Client: The target is an ester cyclase: MQFKIEEIEKGLKKYSDEKASVENHLEIFDTLAFQVFSNQEWVRLHESHSDSIKVNWPDGHQSFGINTYNENLKALFVYAPDTKIISHPMKFGSGEFTCVMGIVTGTFSKPMPIAGGKFIQPTGKKYSIPMCTVGHWKNGVIAEEWLYWDNAAFMKQIGLTP

The starting nanobody, numbered sequentially along its chain, is: QVQLQESGGGLVQAGGSLRLSCAASGTDFKANNYGWYRQAPGKERELVAGIIGGFLIFYADSVKSRFTISRDNAKNTVYLQMNSLKPEDTAVYYCAASRGVDTEADYWGQGTQVTVSS

A model of the two together, with the target as the first chain:
């Protein structure tokens, strides 16, 4: 009886600690999305992401390192400077992983630079797309991230495809 | 110093397909923007497809649904898959690359000829 109670108490403590860890990771990611990303506070990106972050992009390519990741994020704000993540309607986690669905919005309001020294002129059209982020957390930051969104829907919404 | 080399051009009948490749080399290959351009005889060079900010993809209206741009970072190569080719697609195709958000000097390939016969 006594050793069974101690085993149950250890199991409850472990469960509670894991839940608290996931809740902390989700809170750090909320701060990343609503403050750091949405307000372009790039010096704070290391608060949620490893310097050696591995990013898996929706088209299947990978990038390595926080500086490359930062450059990719900045590129969006060049042509859609009012971009923000407005909500996280679904989020959860288990163990070292989190999964967060965010709603990202913005307006194609400034010229979009493309290779060859040309620009796509803004359409003035707004976008609102869901984006899913899976994070693998180590030492309090994301070490690997998987990003998913419908790029065809994004292109259609901003007027670059019919 | 990025160096770009196109390949995969050639002669194809209307309705056919070709896949162009653009191999990028250099000690510091970190381009975030890529573009495929074409120039037909007597015409100005025009953009047909691009990758912007490393992930956003653009197509000119004249090639939408027929052409697909993609990349393979392990091979430092950008592709243009061209399906349902038409005689008006006949041109020299060039790839271009640039670093990203600023106006750094662009890098251009030498071009590859695509000829679509009727």
């Amino acid at each position: 009886m006594q050793f069974k109670i101690e085993e149950i108490e250890k199991g409850l403590k472990k469960y509670s600690d894991e839940k608290a860890s996931v809740e902390n990771h989700l809170e750090i990611f909320d701060t990343l999305a609503f403050q750091v990303f949405s307000n372009q506070e790039w010096v704070r990106l290391h608060e949620s992401h490893s310097d050696s972050i591995k990013v898996n992009w929706p088209d299947g390519h990978q990038s390595f390192g926080i500086n490359t990741y930062n450059e990719n994020l900045k590129a969006l704000f060049v042509y859609a400077p009012d971009t923000k993540i407005i909500s996280h309607p679904m989020k959860f986690g288990s163990g070292e992983f989190t999964c967060v669905m965010g709603i990202v919005t913005g307006t194609f309001s400034k010229p979009m630079p493309i290779a060859g020294g040309k620009f796509i002129q803004p359409t003035g059209k707004k976008y609102s797309i869901p984006m899913c982020t899976v994070g693998h957390w180590k030492n309090g930051v994301i070490a690997e991230e998987w990003l998913y969104w419908d790029n065809a829907a994004f292109m259609k919404q901003i007027g670059l495809t019919p | 110093q990025v160096q770009l080399q196109e390949s995969g051009g050639g002669l194809v009948q209307a309705g056919g397909s070709l896949r162009l490749s653009c191999a990028a080399s250099g000690t510091d290959f970190k381009a975030n923007n890529y573009g495929w351009y074409r120039q037909a005889p007597g015409k100005e060079r025009e953009l047909v497809a691009g990758i912007i900010g490393g992930f956003l993809i653009f197509y000119a209206d004249s090639v939408k649904s027929r052409f697909t741009i993609s990349r393979d970072n392990a091979k430092n190569t950008v592709y243009l898959q061209m399906n349902s080719l038409k005689p008006e697609d006949t041109a020299v195709y060039y790839c271009a690359a640039s670093r990203g958000v600023d106006t750094e000097a662009d890098y251009w390939g030498q071009g590859t000829q695509v000829t679509v016969s009727s």

Consultant: Every structure and binding outcome here is a computed prediction rather than a measurement.

Client: The first step swaps N32M, N33I and Y34L in CDR1 and G54H in CDR2. Binder Asn33 rests on target Ala115, Asn32 and Tyr34 only graze the target, and Gly54's backbone hydrogen-bonds to target His61. Your verdict: tighter, looser or the same?

Consultant: Looser, by prediction, with no reliable placement on the target. Lost polar groups or crowding at 54 could be responsible, but the swaps can't be separated. The starting design remains our template.

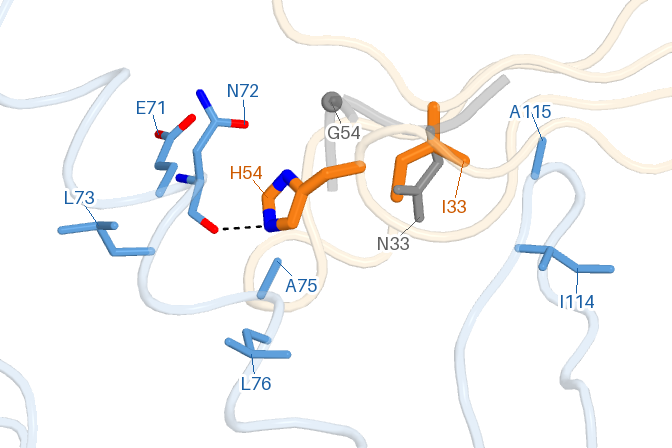
G54H and N33I near target Asn72, Ile114 and Ala115, with old side chains gray, new ones orange and target residues blue. Each close-up shows one of several predicted models, with close polar atoms joined by dashes; the text goes by what most predictions agree on, which may be fewer bonds.

Client: I only have budget for variants that improve binding. Does E104D qualify? Glu104, in CDR3, has no lasting contact with the target.

Consultant: It qualifies; predicted binding goes up. The shorter Asp104 makes no lasting contact either, so the interface doesn't explain the gain. It joins the template.

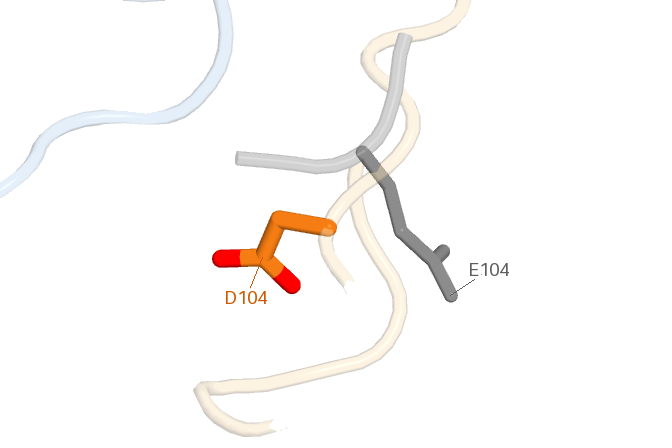
E104D, with no target residue close enough to draw.

Client: Take F55H, L56V, I57K and F58L in CDR2. Phe55 touches target Trp57, Leu76 and Trp149, and Leu56 touches Met112, Phe154, Met155 and Leu160. Ile57 is marginal, while Phe58 meets target Ile120. What happens to affinity?

Consultant: Predicted affinity falls sharply, and no dependable pose emerges. These target surfaces are greasy, so smaller or more polar side chains probably cover them poorly. The template stands.

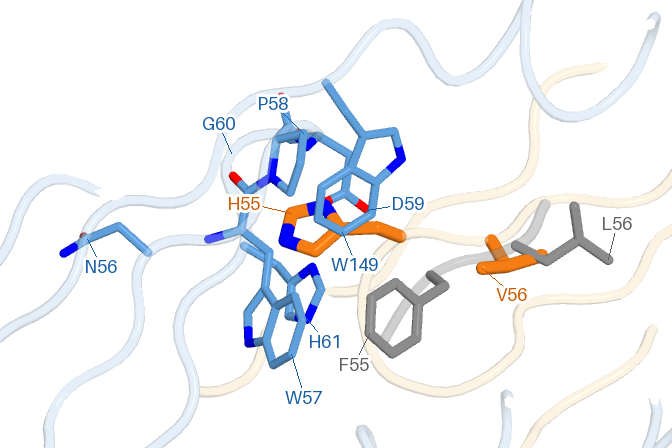
L56V and F55H laid onto the earlier design's pose, near target Trp57, His61 and Trp149.

Client: Give a verdict on Y34V, G35D, F55L and D106A. Tyr34 and Gly35 brush target Ala115, Phe55 sits by the tryptophans, and CDR3's Asp106 hydrogen-bonds to the backbone of target Gly116 and Gly117.

Consultant: Much looser in the prediction, without a trustworthy pose. Position 35 normally faces into the nanobody's fold, where a charge could be costly, but no swap is isolated. We keep the template.

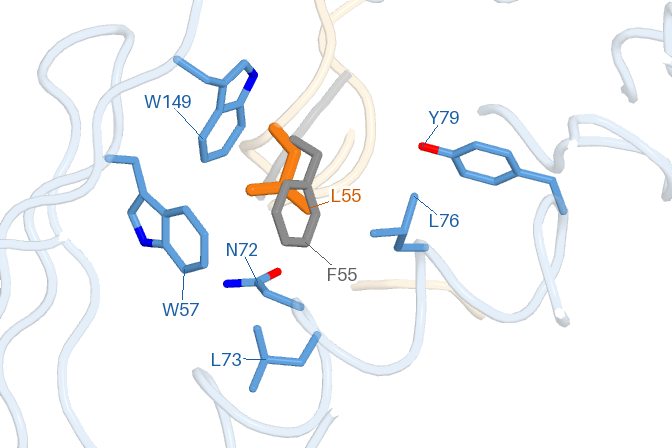
F55L near target Trp57, Leu76 and Trp149.

Client: Do F58N and A96M earn my budget? Phe58 leans on target Ile120, and CDR3's Ala96 on target Ala115.

Consultant: They don't; predicted binding drops steeply and the placement becomes uncertain. Asparagine may be too polar for Ile120, or methionine too long for the space beside Ala115. Neither is kept.

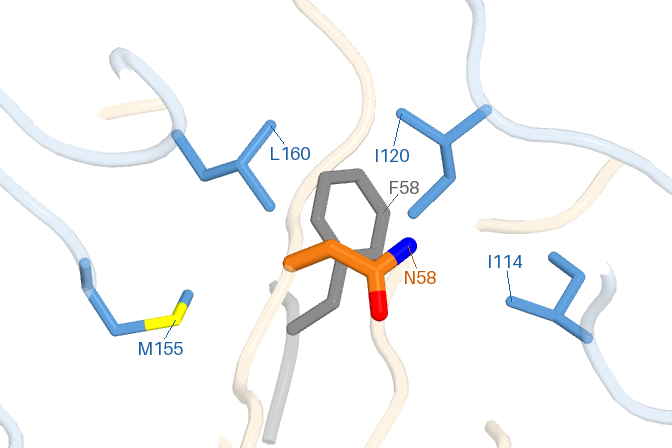
F58N near target Ile114, Ile120 and Met155.

Client: What do F55M, G100V and D106A do to affinity? Phe55 and Asp106 have the contacts we discussed, and CDR3's Gly100 just skims target Glu71.

Consultant: They raise predicted affinity, and all enter the template. Met55 keeps target Trp149, and its backbone bonds to Asn151. Val100 reaches target Ala75, Val78 and Pro113, partly taking over from binder Val101, and binder Asn33 gains a bond to the target's Pro113 backbone. The added nonpolar contact plausibly helps outweigh Asp106's lost bonds.

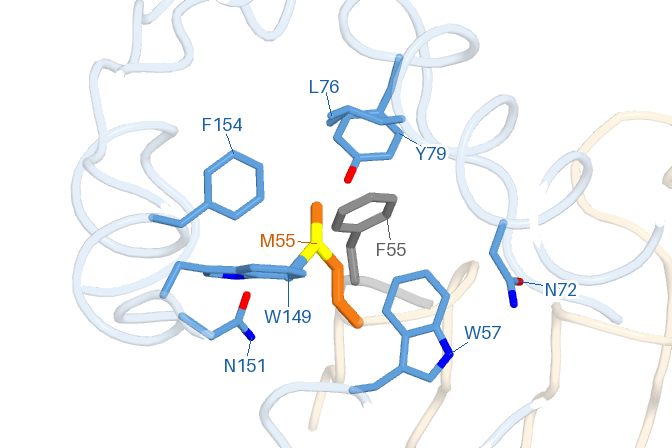
F55M near target Trp57, Trp149 and Asn151.

Client: Tighter, looser or the same with G53D, L56V and S98P? CDR2's Gly53 lies lightly against target Asn72 and Ala75, Leu56 covers the Met112 and Phe154 patch, and CDR3's Ser98 grazes target Ala115.

Consultant: Far looser, as modelled, with no settled pose, so the template stays. L56V has again appeared in a losing set, hinting that leucine's reach matters, though a new charge or a proline's rigidity could also hurt.

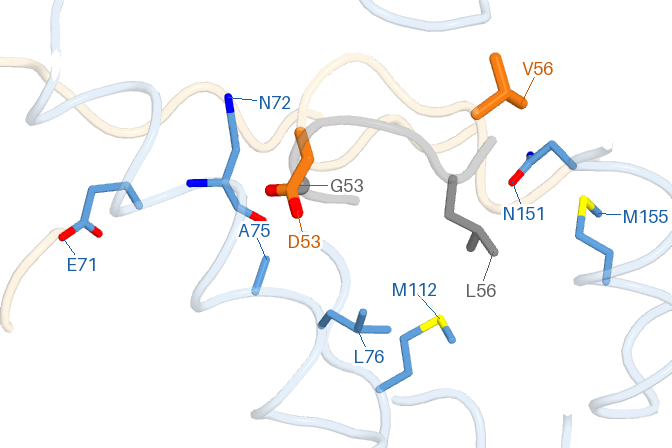
L56V and G53D laid onto the earlier design's pose, near target Asn72, Met112 and Met155.

Client: Is S98Q alone worth funding? Ser98 makes only that faint contact with target Ala115.

Consultant: No; predicted binding goes far down. Gln98 does meet Ala115 and bond to the target's Gly116 backbone, but binder Asn32 loses its bond to target Glu71, and Asn33 loses its Ala115 bond and Ile114 contact. In this template, the longer side chain seems to unsettle CDR1, so it is left out.

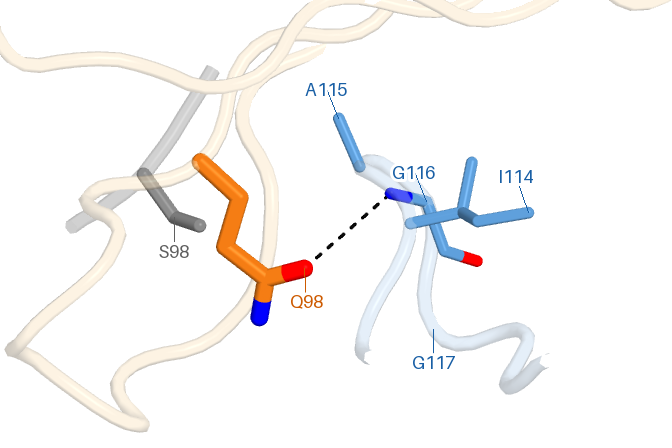
S98Q beside target Ala115, Gly116 and Gly117.

Client: How does N33W affect affinity? Asn33 bonds to the backbone of target Pro113 and Ala115 and touches Ile114.

Consultant: It greatly lowers predicted affinity, leaving no credible pose. Tryptophan is probably too bulky here and can't reproduce a small amide's bonding. Asn33 stays.

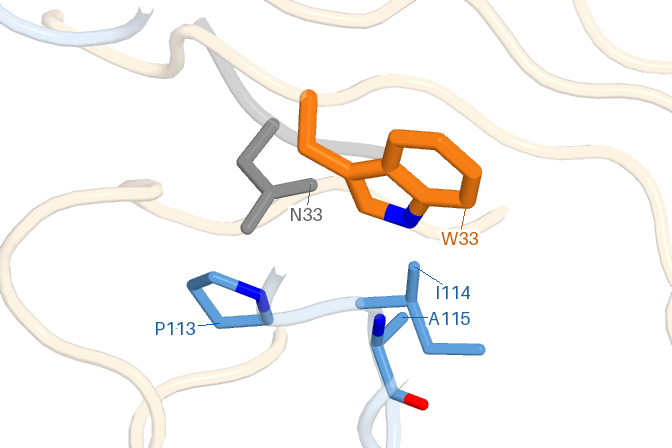
N33W beside target Pro113, Ile114 and Ala115.

Client: Your verdict on G35D, I52Q, M55L and A106S? CDR2's Ile52 lies on target Met112 and Ile114, and Met55 on Trp149. Gly35 and Ala106 hardly reach the target's Ala115 and Gly116 loop.

Consultant: Much looser, by prediction. Asp35 and Ser106 bond to that loop's backbone, and Leu55 adds target Pro58 and Asp59. But Gln52 loses target Met112, and binder Asn33 loses its Pro113 bond. The new bonds may not repay putting polar groups in sheltered places. The template is unchanged.

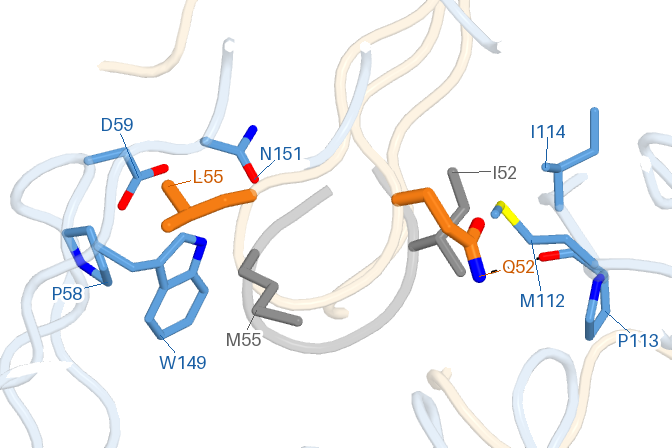
M55L and I52Q near target Met112, Ile114 and Trp149.

Client: Do K30I, I52V, G53H and F58L qualify for my budget? CDR1's Lys30 has no stable contact and Gly53 very little. Ile52 covers target Met112 and Ile114, and Phe58 covers Ile120.

Consultant: They qualify; predicted binding rises, giving a new template. Ile30 reaches target Ser63 and Thr68, while His53 bonds to the Asn72 backbone and touches Ala75 and Leu76. Val52 and Leu58 retain their predecessors' partners. The gain probably reflects wider coverage with the greasy contacts preserved.

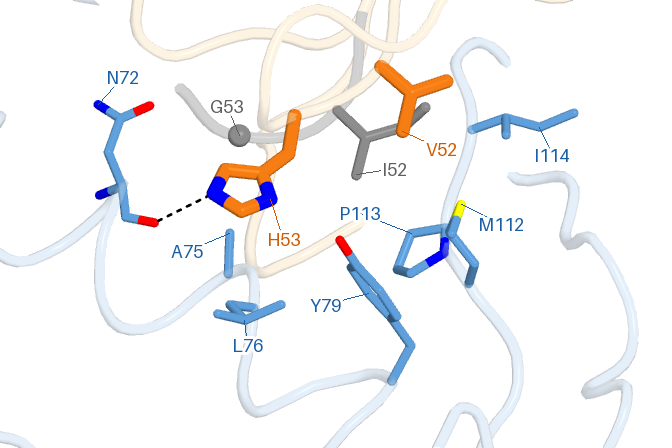
I52V and G53H near target Asn72, Leu76, Met112 and Ile114.

Client: What do V52F, M55V, I57Y and V100F do to affinity? On the target, Val52 touches Met112 and Ile114, Met55 touches Trp57, Pro58 and Trp149, Ile57 grazes Met155, and Val100 meets Ala75.

Consultant: Nothing meaningful; predicted affinity holds steady, as does the template. Phe100 spreads onto target Val78, Tyr79, Met112 and Pro113, and Tyr57 bonds to Asp59. However, Phe52 gives up target Met112, and Val55 gives up Pro58 and Trp149. Gains and losses may cancel.

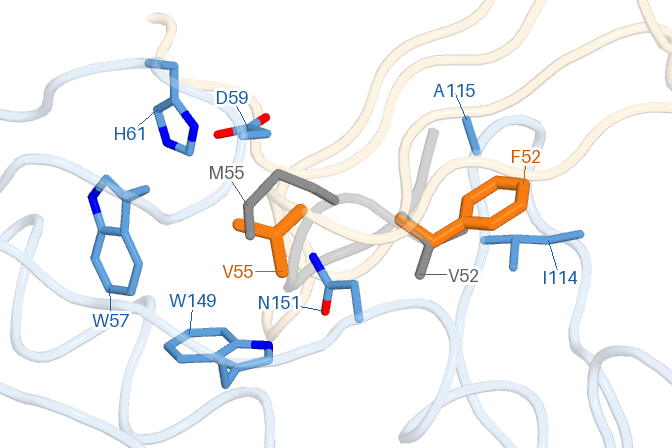
M55V and V52F near target Trp57, Ile114 and Trp149.

Client: Give a verdict on I30S, Y34W and V52W. Ile30 rests on target Ser63 and Thr68, Tyr34 brushes Ala115, and Val52 covers Met112 and Ile114.

Consultant: Looser, in the prediction, so none is adopted. Ser30's backbone bonds to target Asn72, and Trp34 remains marginal. Trp52 adds target Ile120 and a bond to the Pro113 backbone. The contacts don't explain the loss, though the tryptophans' bulk might cause strain.

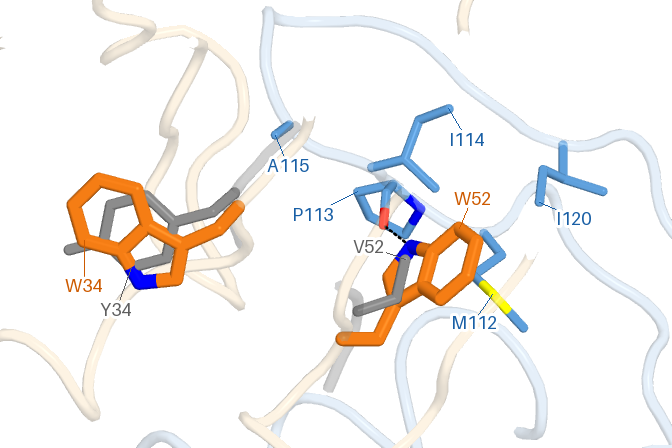
V52W and Y34W near target Met112, Pro113, Ala115 and Ile120.

Client: Would my budget cover I30S with V100F? Ile30 still touches target Ser63 and Thr68, and Val100 touches Ala75.

Consultant: Yes; predicted binding goes up, and both join the template. Ser30's backbone bonds to target Asn72, and Phe100 lies on Asn72 and Ala75. Binder Asp28 and Ala31 also meet target Thr68 and Glu71, suggesting a better fit along that helix. It also points to the tryptophans as the previous step's problem.

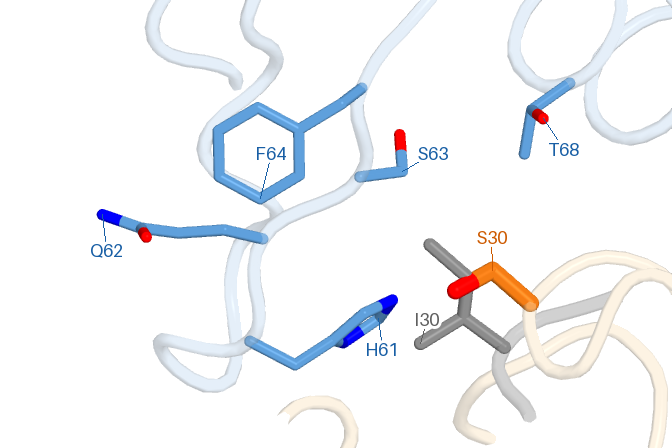
I30S near target His61, Ser63 and Thr68.

Client: What does N33I alone do to affinity? Asn33 now bonds to the target's Pro113 backbone and touches Ile114 and Ala115.

Consultant: It lowers predicted affinity sharply. Ile33 touches those same residues but can't make the bond, and binder Phe100 shifts from target Asn72 toward Val78 and Tyr79. A branched, nonpolar side chain seems ill suited to this exposed backbone. The template keeps Asn33.

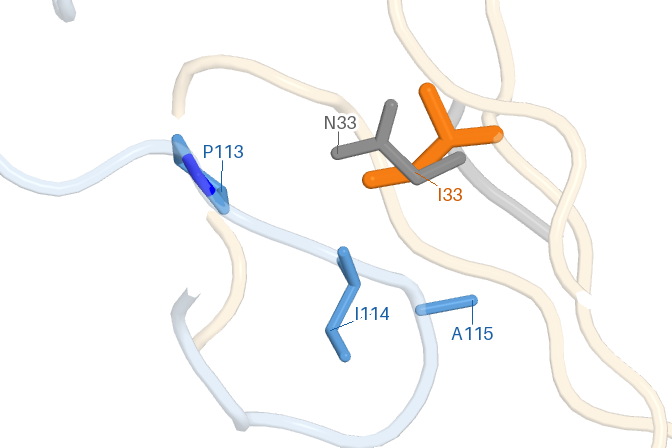
N33I beside target Pro113, Ile114 and Ala115.

Client: Tighter, looser or the same with V52M, H53G and S98Q? Val52 covers target Met112 and Ile114. His53 bonds to target Asn72 and Tyr79 and touches Ala75 and Leu76. Ser98 bonds to the target's Ile114 backbone.

Consultant: Tighter, by prediction, and all are kept. Met52 holds the same partners, Gly53 gives up most contact, and Gln98 bonds to the backbone of target Gly116 and Gly117. Binder Asn33 loses its Pro113 bond, so that bond isn't indispensable. S98Q hurt on an earlier template, so its value seems to depend on its surroundings; perhaps removing His53 lets the loops settle differently.

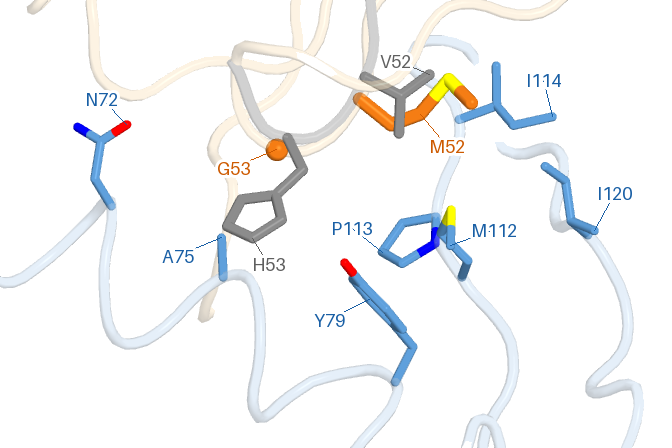
V52M and H53G near target Asn72, Tyr79, Met112 and Ile114.

Client: Which design is best overall?

Consultant: That last one, predicted to bind far better than the start, with a confidently modelled interface. It carries K30S, I52M, F55M, F58L, S98Q, G100F, E104D and D106A: QVQLQESGGGLVQAGGSLRLSCAASGTDFSANNYGWYRQAPGKERELVAGIMGGMLILYADSVKSRFTISRDNAKNTVYLQMNSLKPEDTAVYYCAAQRFVDTDAAYWGQGTQVTVSS

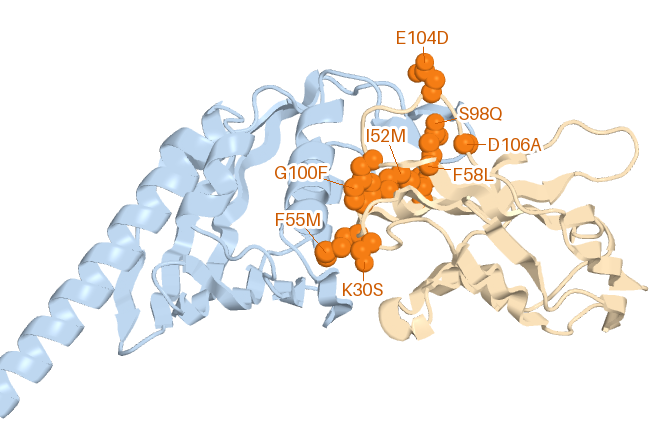
The whole final complex, with the target pale blue, the binder pale orange and side chains that differ from the start as orange spheres.

Client: So what does this target want from a binder?

Consultant: The predictions favor nonpolar, mostly non-aromatic CDR2 side chains: methionine or valine at 52 against target Met112 and Ile114, methionine at 55 by Trp149, leucine at 56 against Phe154 and Met155, and leucine or phenylalanine at 58 on Ile120.

The target's Ala115 and Gly116 loop suits small neighbors and backbone hydrogen bonds, supplied by binder Asn33, Ala96, framework Tyr37 and, in the right setting, Gln98. Its Thr68 to Val78 helix takes nonpolar Phe100 and Val101 alongside polar partners: Asp28, Ser30's backbone, and Arg99 in a salt bridge with target Glu71. Framework Arg71 and Asn73 hold target His61 and Gln62.

The predictions argue most directly against tryptophan or isoleucine at 33. With less certainty, since these came in groups, they disfavor aspartate at 35, valine at 56, tryptophan at 34 or 52, and polar side chains at 52, 55 or 58. They favor judging each swap with its neighbors, because new contacts often accompany weaker predicted binding.